# Tuning a nanobody against an ArsR family regulator, swap by swap

The target is an ArsR family transcriptional regulator from Bacillales, or possibly one domain of it: MENFECRNTEVVLEKFQVVTPIFQALGDENRQQIIMLLLESKQMNVTQITDKMEISRPAVSHHLKILRQAELIVSDRHGKEIFYSIIAGEFLKQVKDLLQAIESNY

The starting binder is a nanobody: EVQLVESGGGQVETGGSLRLSCQASGSTSDIEAYAWFRQRPGKEREFVATIDLDDDKTTYGSSVKGRFTISRDNAKSTVYLQMNSLKPEDTAVYYCYAMEGDDDSWGQGTQVTVSS

In silico complex, binder last:
């Protein structure tokens, strides 16, 4: 991010690209609920999450893939089970970096 | 390991009907649910319908409820999606999905195009 050709406005554009998946993933009420559940627990699998939600198990699994692709959660396979947990601090850091880049242009 | 192959996609006029099929093969005895998802142009993949294999309970996405019906034939290891009263906004790639505990399997998808 620090080469000479990457001026403040180009840095802002790159930071937008980094955070775009985060905003897209968090713009859904079910995904917000999943994040809340994972903030309260160290890790959960699809069954545990589904037991606390009002949507189908396949829909939960799909939402988890969206959150994982946005790097908001990680998966860890324990045998045949996959457990999910939050990547602590990463999305906050990325959003903070965008805000700092924007402020540097004013 | 489960393999899913969809068929029955194609072009249809608004108001028409299509029936999608999904043939499951491999180790199907541990499957707990089948589902259909779709991906409309420019949209993320979205849930369409599911059938729970324990009790055959069905659940539908709000945009298709009343128009689509999921069913299965256990003897053929096949799941179906009957799509009636089709609209242009139903145009999408439709994916078959199978759930085994925490594992899932996806088909390659079949294109449905609804013309106005």
């Amino acid at each position: 991010m620090e080469n000479f050709e990457c001026r403040n406005t180009e840095v802002v554009l790159e930071k937008f690209q980094v955070v775009t998946p985060i905003f897209q993933a968090l713009g859904d009420e079910n995904r917000q609920q999943i994040i809340m559940l994972l903030l309260e627990s160290k890790q959960m699998n699809v069954t545990q999450i589904t037991d606390k939600m009002e949507i189908s198990r396949p829909a939960v699994s799909h939402h988890l893939k969206i959150l994982r692709q946005a790097e908001l959660i990680v998966s860890d396979r324990h045998g045949k089970e996959i457990f999910y947990s939050i990547i602590a601090g990463e999305f906050l850091k990325q959003v903070k970096d965008l805000l700092q880049a924007i402020e540097s242009n004013y | 390991e489960v393999q899913l192959v969809e068929s029955g996609g194609g072009q249809v006029e608004t108001g028409g009907s299509l029936r999608l099929s999904c043939q499951a093969s491999g180790s199907t005895s541990d499957i707990e649910a089948y589902a259909w998802f779709r991906q409309r142009p420019g949209k993320e993949r979205e849930f369409v319908a599911t059938i729970d294999l324990d009790d055959d309970k069905t659940t539908y996405g709000s945009s298709v409820k009343g128009r689509f019906t999921i069913s299965r034939d256990n003897a053929k290891s096949t799941v179906y999606l009957q799509m009636n009263s089709l609209k242009p906004e139903d145009t999408a790639v439709y994916y078959c999905y199978a759930m085994e505990g925490d594992d899932d399997s996806w088909g390659q998808g079949t294109q449905v195009t609804v013309s106005s």

The site is largely helical, centred on the target's Arg57, Pro58, Ser61 and His62, with a strand-and-loop patch from Arg77 to Ile82 alongside. The nanobody's framework residues Phe37, Arg45 and Phe47 cover the stretch from Ser56 to His62, while its CDR3 loop reaches Arg57, Lys65 and the strands. Numbering runs sequentially along each chain and follows no antibody scheme.

Every structure here is modelled, and every verdict on binding is a prediction drawn from those models, not a measurement. Each variant is compared with the parent sequence, meaning the best design so far.

## E32I/G101Y

Both swaps replace binder residues near the target's Arg57: Glu32 in CDR1 grazes it, and Gly101 in CDR3 makes a backbone hydrogen bond to it. The pair is expected to reduce affinity and is dropped. The variant cannot be placed reliably on the target, so its contacts are unknown. Tyrosine may crowd the loop, but the two effects cannot be separated.

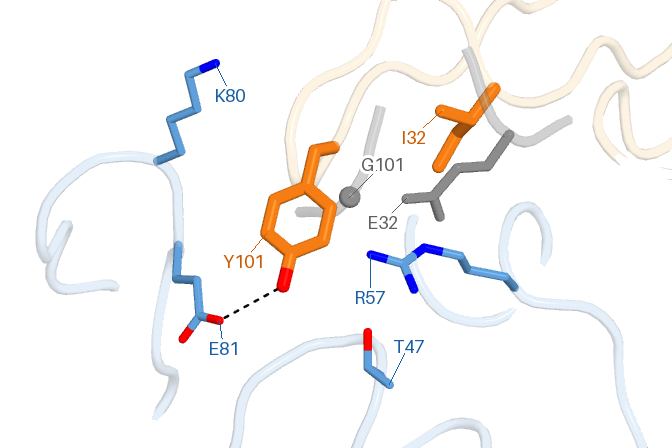
G101Y and E32I near the target's Arg57, Lys80 and Glu81, with old side chains in gray, new ones in orange and target residues in blue. Each close-up shows one of several predicted models, with close polar atoms joined by dashes; the text counts only contacts that most of the models share.

## E32T/D102T

Glu32 now becomes threonine, as does Asp102, which forms a salt bridge with the target's Arg57, touches Glu81 and hydrogen bonds to the Ile82 backbone. Predicted affinity falls. No dependable binding geometry emerges, though neutral threonine could not preserve that salt bridge.

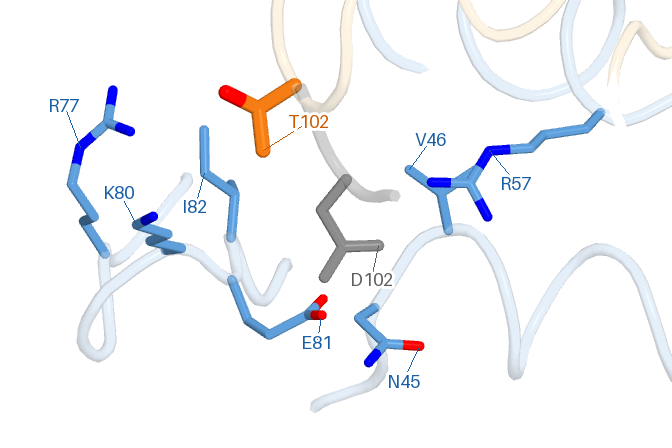
D102T among the target's Val46, Arg57, Glu81 and Ile82.

## A35Q/D104A

The binder's Ala35 rests against the target's Pro58, and Asp104 pairs with Lys65. Swapping both is expected to reduce affinity. The modelled complex is too uncertain to show why; crowding at Pro58 and the missing charge are both candidates.

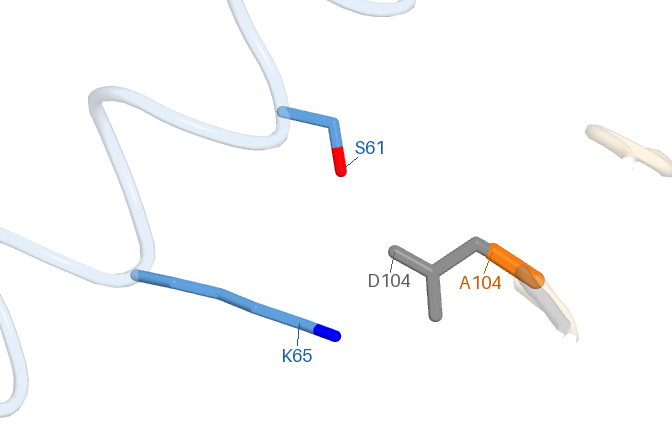
D104A beside the target's Ser61 and Lys65, with the variant laid onto the parent's pose.

## A35H/D102R

Histidine replaces the alanine next to the target's Pro58, and arginine replaces the aspartate paired with Arg57. Binding is predicted to weaken, so the starting design remains the parent sequence. There is no trustworthy pose to inspect, but a positive charge facing Arg57 could be repelled, and histidine may be too large.

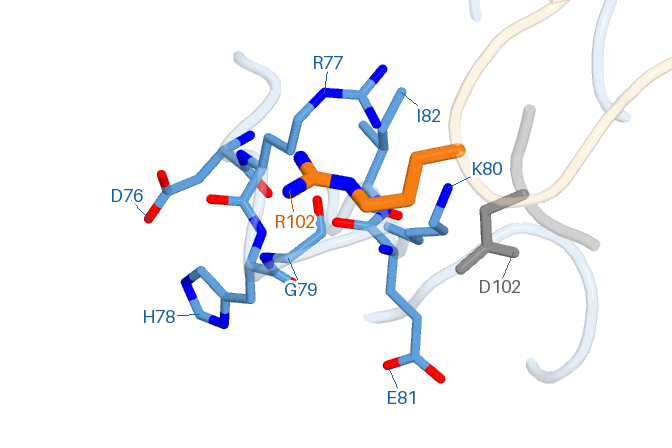
D102R near the target's Arg77, Lys80 and Glu81, with the variant laid onto the parent's pose.

## A33D

Ala33 in CDR1 has no consistent contact with the target. Changing it to aspartate is expected to enhance affinity greatly, and this variant becomes the parent sequence.

Asp33 forms a salt bridge with the target's Arg57, and neighbouring Glu32 gains one too. The binder's Met99 also trades contact with Pro58 for Val46 and Ser61. Arginine's broad, positively charged tip can engage several carboxylates, so the gain probably comes from CDR1 joining Asp102 in an acidic cradle around it.

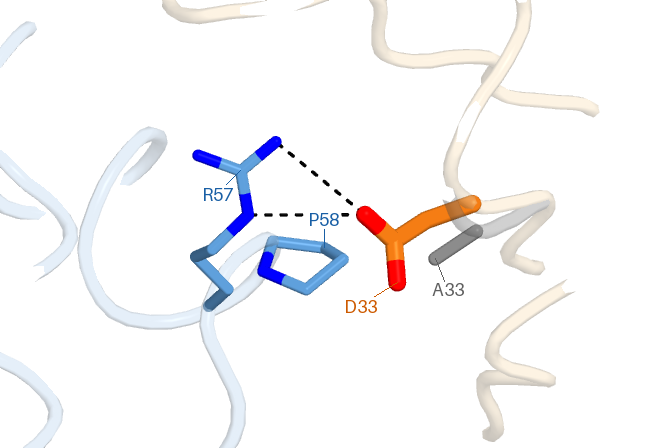
A33D with the target's Arg57 and Pro58.

## D33L/G101K

The binder holds Arg57 through both the Asp33 side chain and the Gly101 backbone. Replacing these residues with leucine and lysine brings a large drop in predicted affinity.

Leu33 leans on the target's Pro58 and Lys101 pairs with Glu81, but the original links from both positions to Arg57 are gone, as is a salt bridge from the binder's Glu100 to Lys80. The new contacts apparently cannot make up for a looser hold on the arginine.

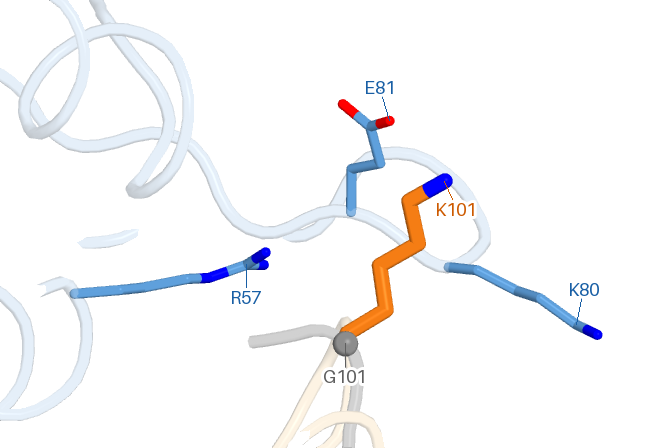
G101K with the target's Arg57, Lys80 and Glu81.

## Y97L

Tyr97 in CDR3 lies against the target's Pro58 and hydrogen bonds to Ser61. Leucine here is expected to leave affinity about the same, and the parent sequence stands. Leu97 keeps the proline contact without the hydrogen bond, suggesting that nonpolar contact is this position's main job.

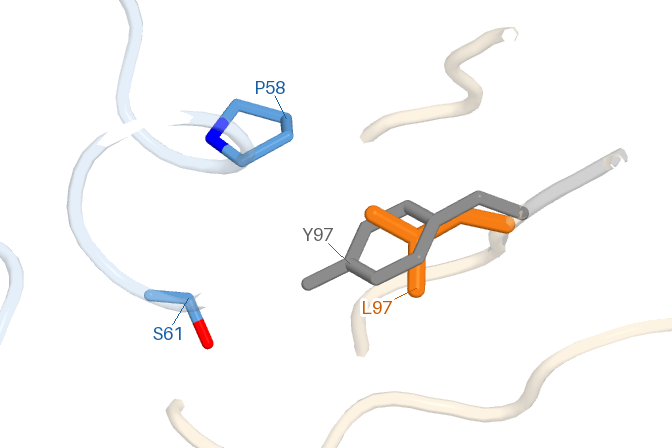
Y97L beside the target's Pro58 and Ser61.

## D30N/Y97W

The same tyrosine becomes tryptophan, while Asp30, a CDR1 residue that only brushes the target's Lys80, becomes asparagine. Predicted affinity hardly moves, and neither swap is kept.

Asn30 stays at the fringe, and Trp97 meets Pro58. The binder's Phe47 and Thr50 also reach that proline, while Met99 and Asp102 lose touch with Val46, so gains and losses may cancel.

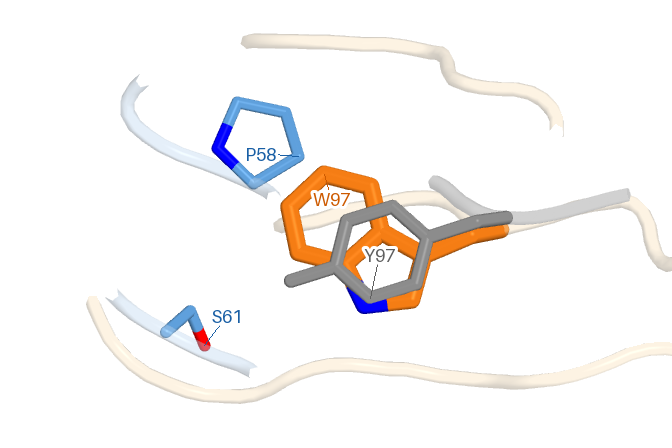
Y97W beside the target's Pro58 and Ser61.

## Y97R/D102F

Arginine takes Tyr97's place at Pro58 and Ser61. Phenylalanine replaces Asp102, which in this parent sequence bridges to the target's Arg57, bonds to the Lys80 and Ile82 backbones, and nestles among Val46, Glu81 and Ile82. The combination is expected to reduce affinity sharply.

The nanobody adopts a different pose, with Arg97 pairing with the target's Glu71 and Phe102 meeting Ser61 and Tyr84. That shift suggests the original arrangement cannot accommodate the two swaps together.

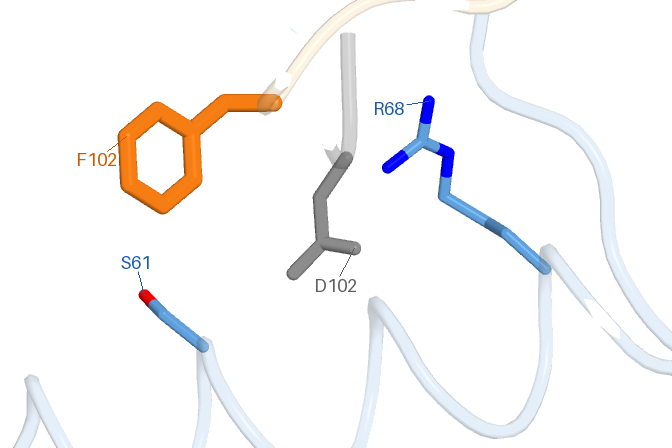
D102F near the target's Ser61 and Arg68, with the old binder laid onto the new pose.

## Y97F/D104S

These swaps remove the Tyr97 hydroxyl, at a position that bonds to the target's Ser61, and the Asp104 charge that pairs with Lys65. Together they are expected to enhance affinity, and both join A33D in the parent sequence.

Phe97 still covers Pro58, Ser104 only skims Ser61, and the binder's Met99 regains Pro58 at the expense of Val46. A plain aromatic ring may suit the proline's nonpolar face, though this variant alone cannot assign the credit.

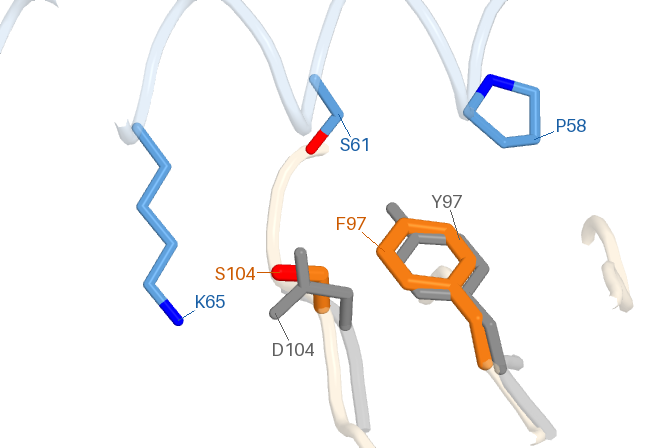
Y97F and D104S with the target's Pro58, Ser61 and Lys65.

## S104D

Ser104, in marginal contact with the target's Ser61, reverts to aspartate. Expected affinity is essentially unchanged, so serine stays.

The restored Asp104 lies near Ser61 and Lys65 without rebuilding its salt bridge. With either residue serving about equally here, Y97F looks like the main source of the previous gain.

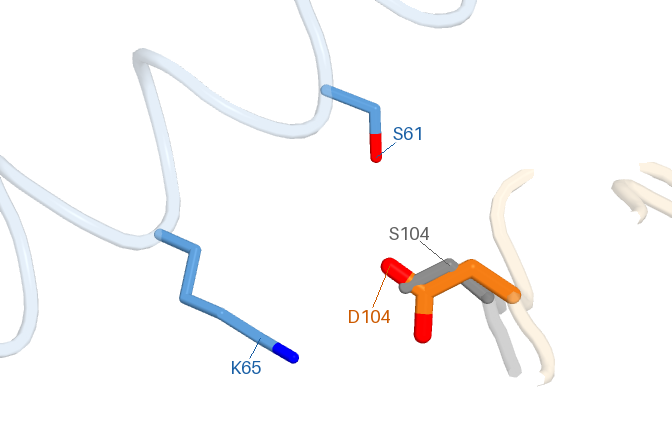
S104D beside the target's Ser61 and Lys65.

## F97S/G101P

Serine replaces the ring covering the target's Pro58, and proline replaces the glycine bonded to Arg57. The prediction is a steep loss of affinity, with no reliable placement of the binder. Serine offers little nonpolar surface and proline restricts the backbone, so either could be responsible.

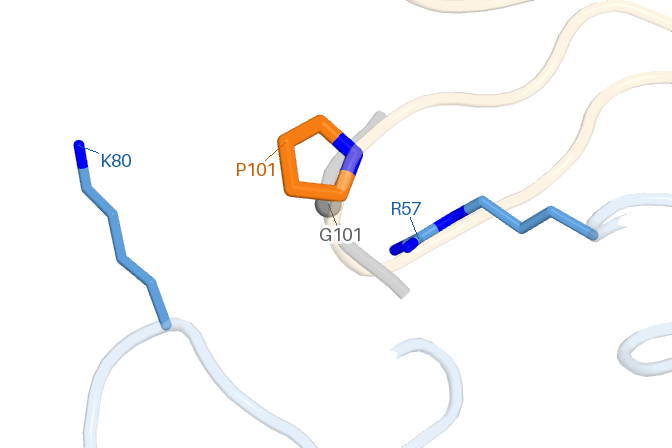
G101P near the target's Arg57 and Lys80.

## D33Q/T50W

In the parent sequence, Asp33 pairs with the target's Arg57, and Thr50 in CDR2 touches Pro58. Glutamine and tryptophan at these positions are expected to reduce affinity substantially.

Trp50 maintains the proline contact, but Gln33 makes only glancing contact with Arg57 and Pro58. The binder's Glu32 and Asp30 also lose their salt bridges to Arg57 and Lys80, respectively. Disruption of this charged network is the likely cause, although tryptophan's bulk may contribute.

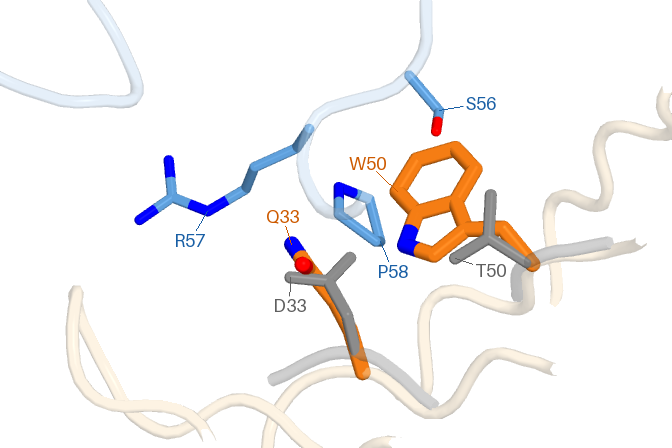
T50W and D33Q with the target's Ser56, Arg57 and Pro58.

## A35F

Ala35, whose methyl group meets the target's Pro58, becomes phenylalanine. This swap alone is predicted to weaken binding greatly. The resulting pose is uncertain, but lack of room would also fit the earlier losses in variants carrying glutamine or histidine here.

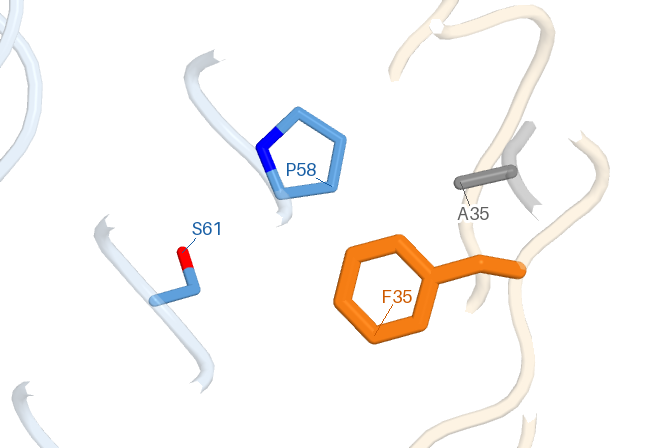
A35F near the target's Pro58 and Ser61.

## T50N/D102Q

Asparagine replaces Thr50 beside the target's Pro58, and glutamine replaces Asp102, which links Arg57 to the strand patch. Computed affinity falls a long way.

Asn50 touches Ser56 as well as Pro58, whereas Gln102 keeps only its contact with Ile82, losing the salt bridge and hydrogen bonds. As with the other replacements at 102, the result suggests a need for aspartate's charge and short reach, though none of those swaps is tested alone.

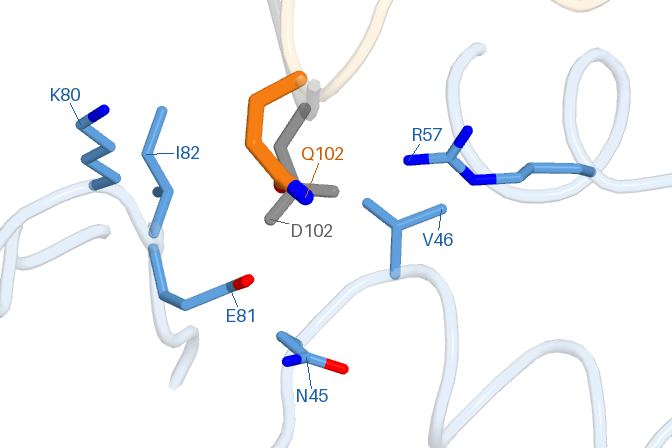
D102Q among the target's Val46, Arg57, Lys80, Glu81 and Ile82.

## I31V/D103I

Ile31 in CDR1 has no lasting target contact, while Asp103 in CDR3 forms a salt bridge with the target's Arg77. Swapping them for valine and isoleucine is expected to enhance affinity, and both changes are carried forward.

Val31 still makes no regular contact, but Ile103 settles against Arg77, Lys80 and Ile82. The binder's Asp33 and Met99 also pick up Pro58 and Val46, respectively. Arginine and lysine have long hydrocarbon stems, which may combine with Ile82 to offer a nonpolar surface. An indirect contribution from Val31 remains possible.

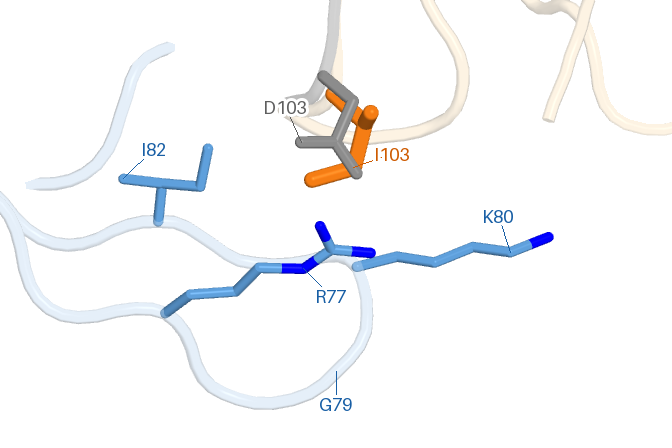
D103I with the target's Arg77, Gly79, Lys80 and Ile82.

## The final design: I31V/A33D/Y97F/D103I/D104S

The best design overall is predicted to bind far more strongly than the starting nanobody, and its interface is modelled with confidence.

Its sequence is: EVQLVESGGGQVETGGSLRLSCQASGSTSDVEDYAWFRQRPGKEREFVATIDLDDDKTTYGSSVKGRFTISRDNAKSTVYLQMNSLKPEDTAVYYCFAMEGDISSWGQGTQVTVSS

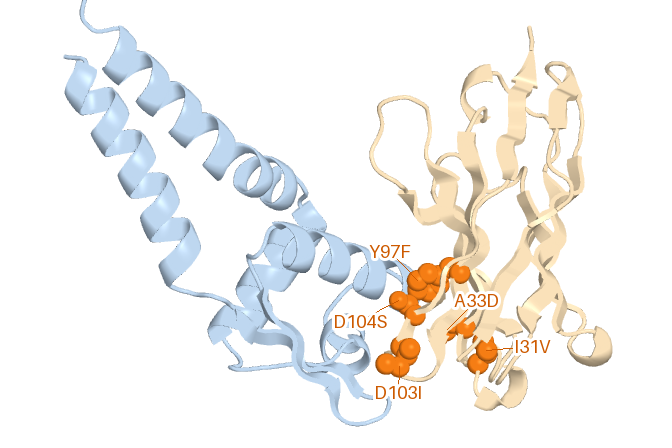
The whole final complex, with the target in pale blue, the binder in pale orange and the side chains that differ from the start as orange spheres.

## What this target wants

Above all, the predictions favor acidic side chains around the target's Arg57. The binder's Asp33 is the clearest case, supported by Glu32, Asp102 and the backbone of Gly101. Every variant replacing Asp33, Gly101 or Asp102 has lower predicted affinity, though each also carries another swap.

Around the target's Pro58, they favor a close nonpolar fit: a small alanine at binder position 35 and a hydrophobic residue at 97, preferably phenylalanine. The binder's Phe37, Phe47 and Met99 also line this helical stretch, and Glu44 pairs with the target's Arg31, but these positions are never varied.

Toward the edges, the models are less attached to charge. Isoleucine at binder position 103 appears to suit the target's Arg77, Lys80 and Ile82, and position 104 accepts serine or aspartate. The changes they argue against are bulk at 35, loss of the acids at 33 and 102, a side chain at 101 and, more tentatively, a small polar or positively charged residue at 97.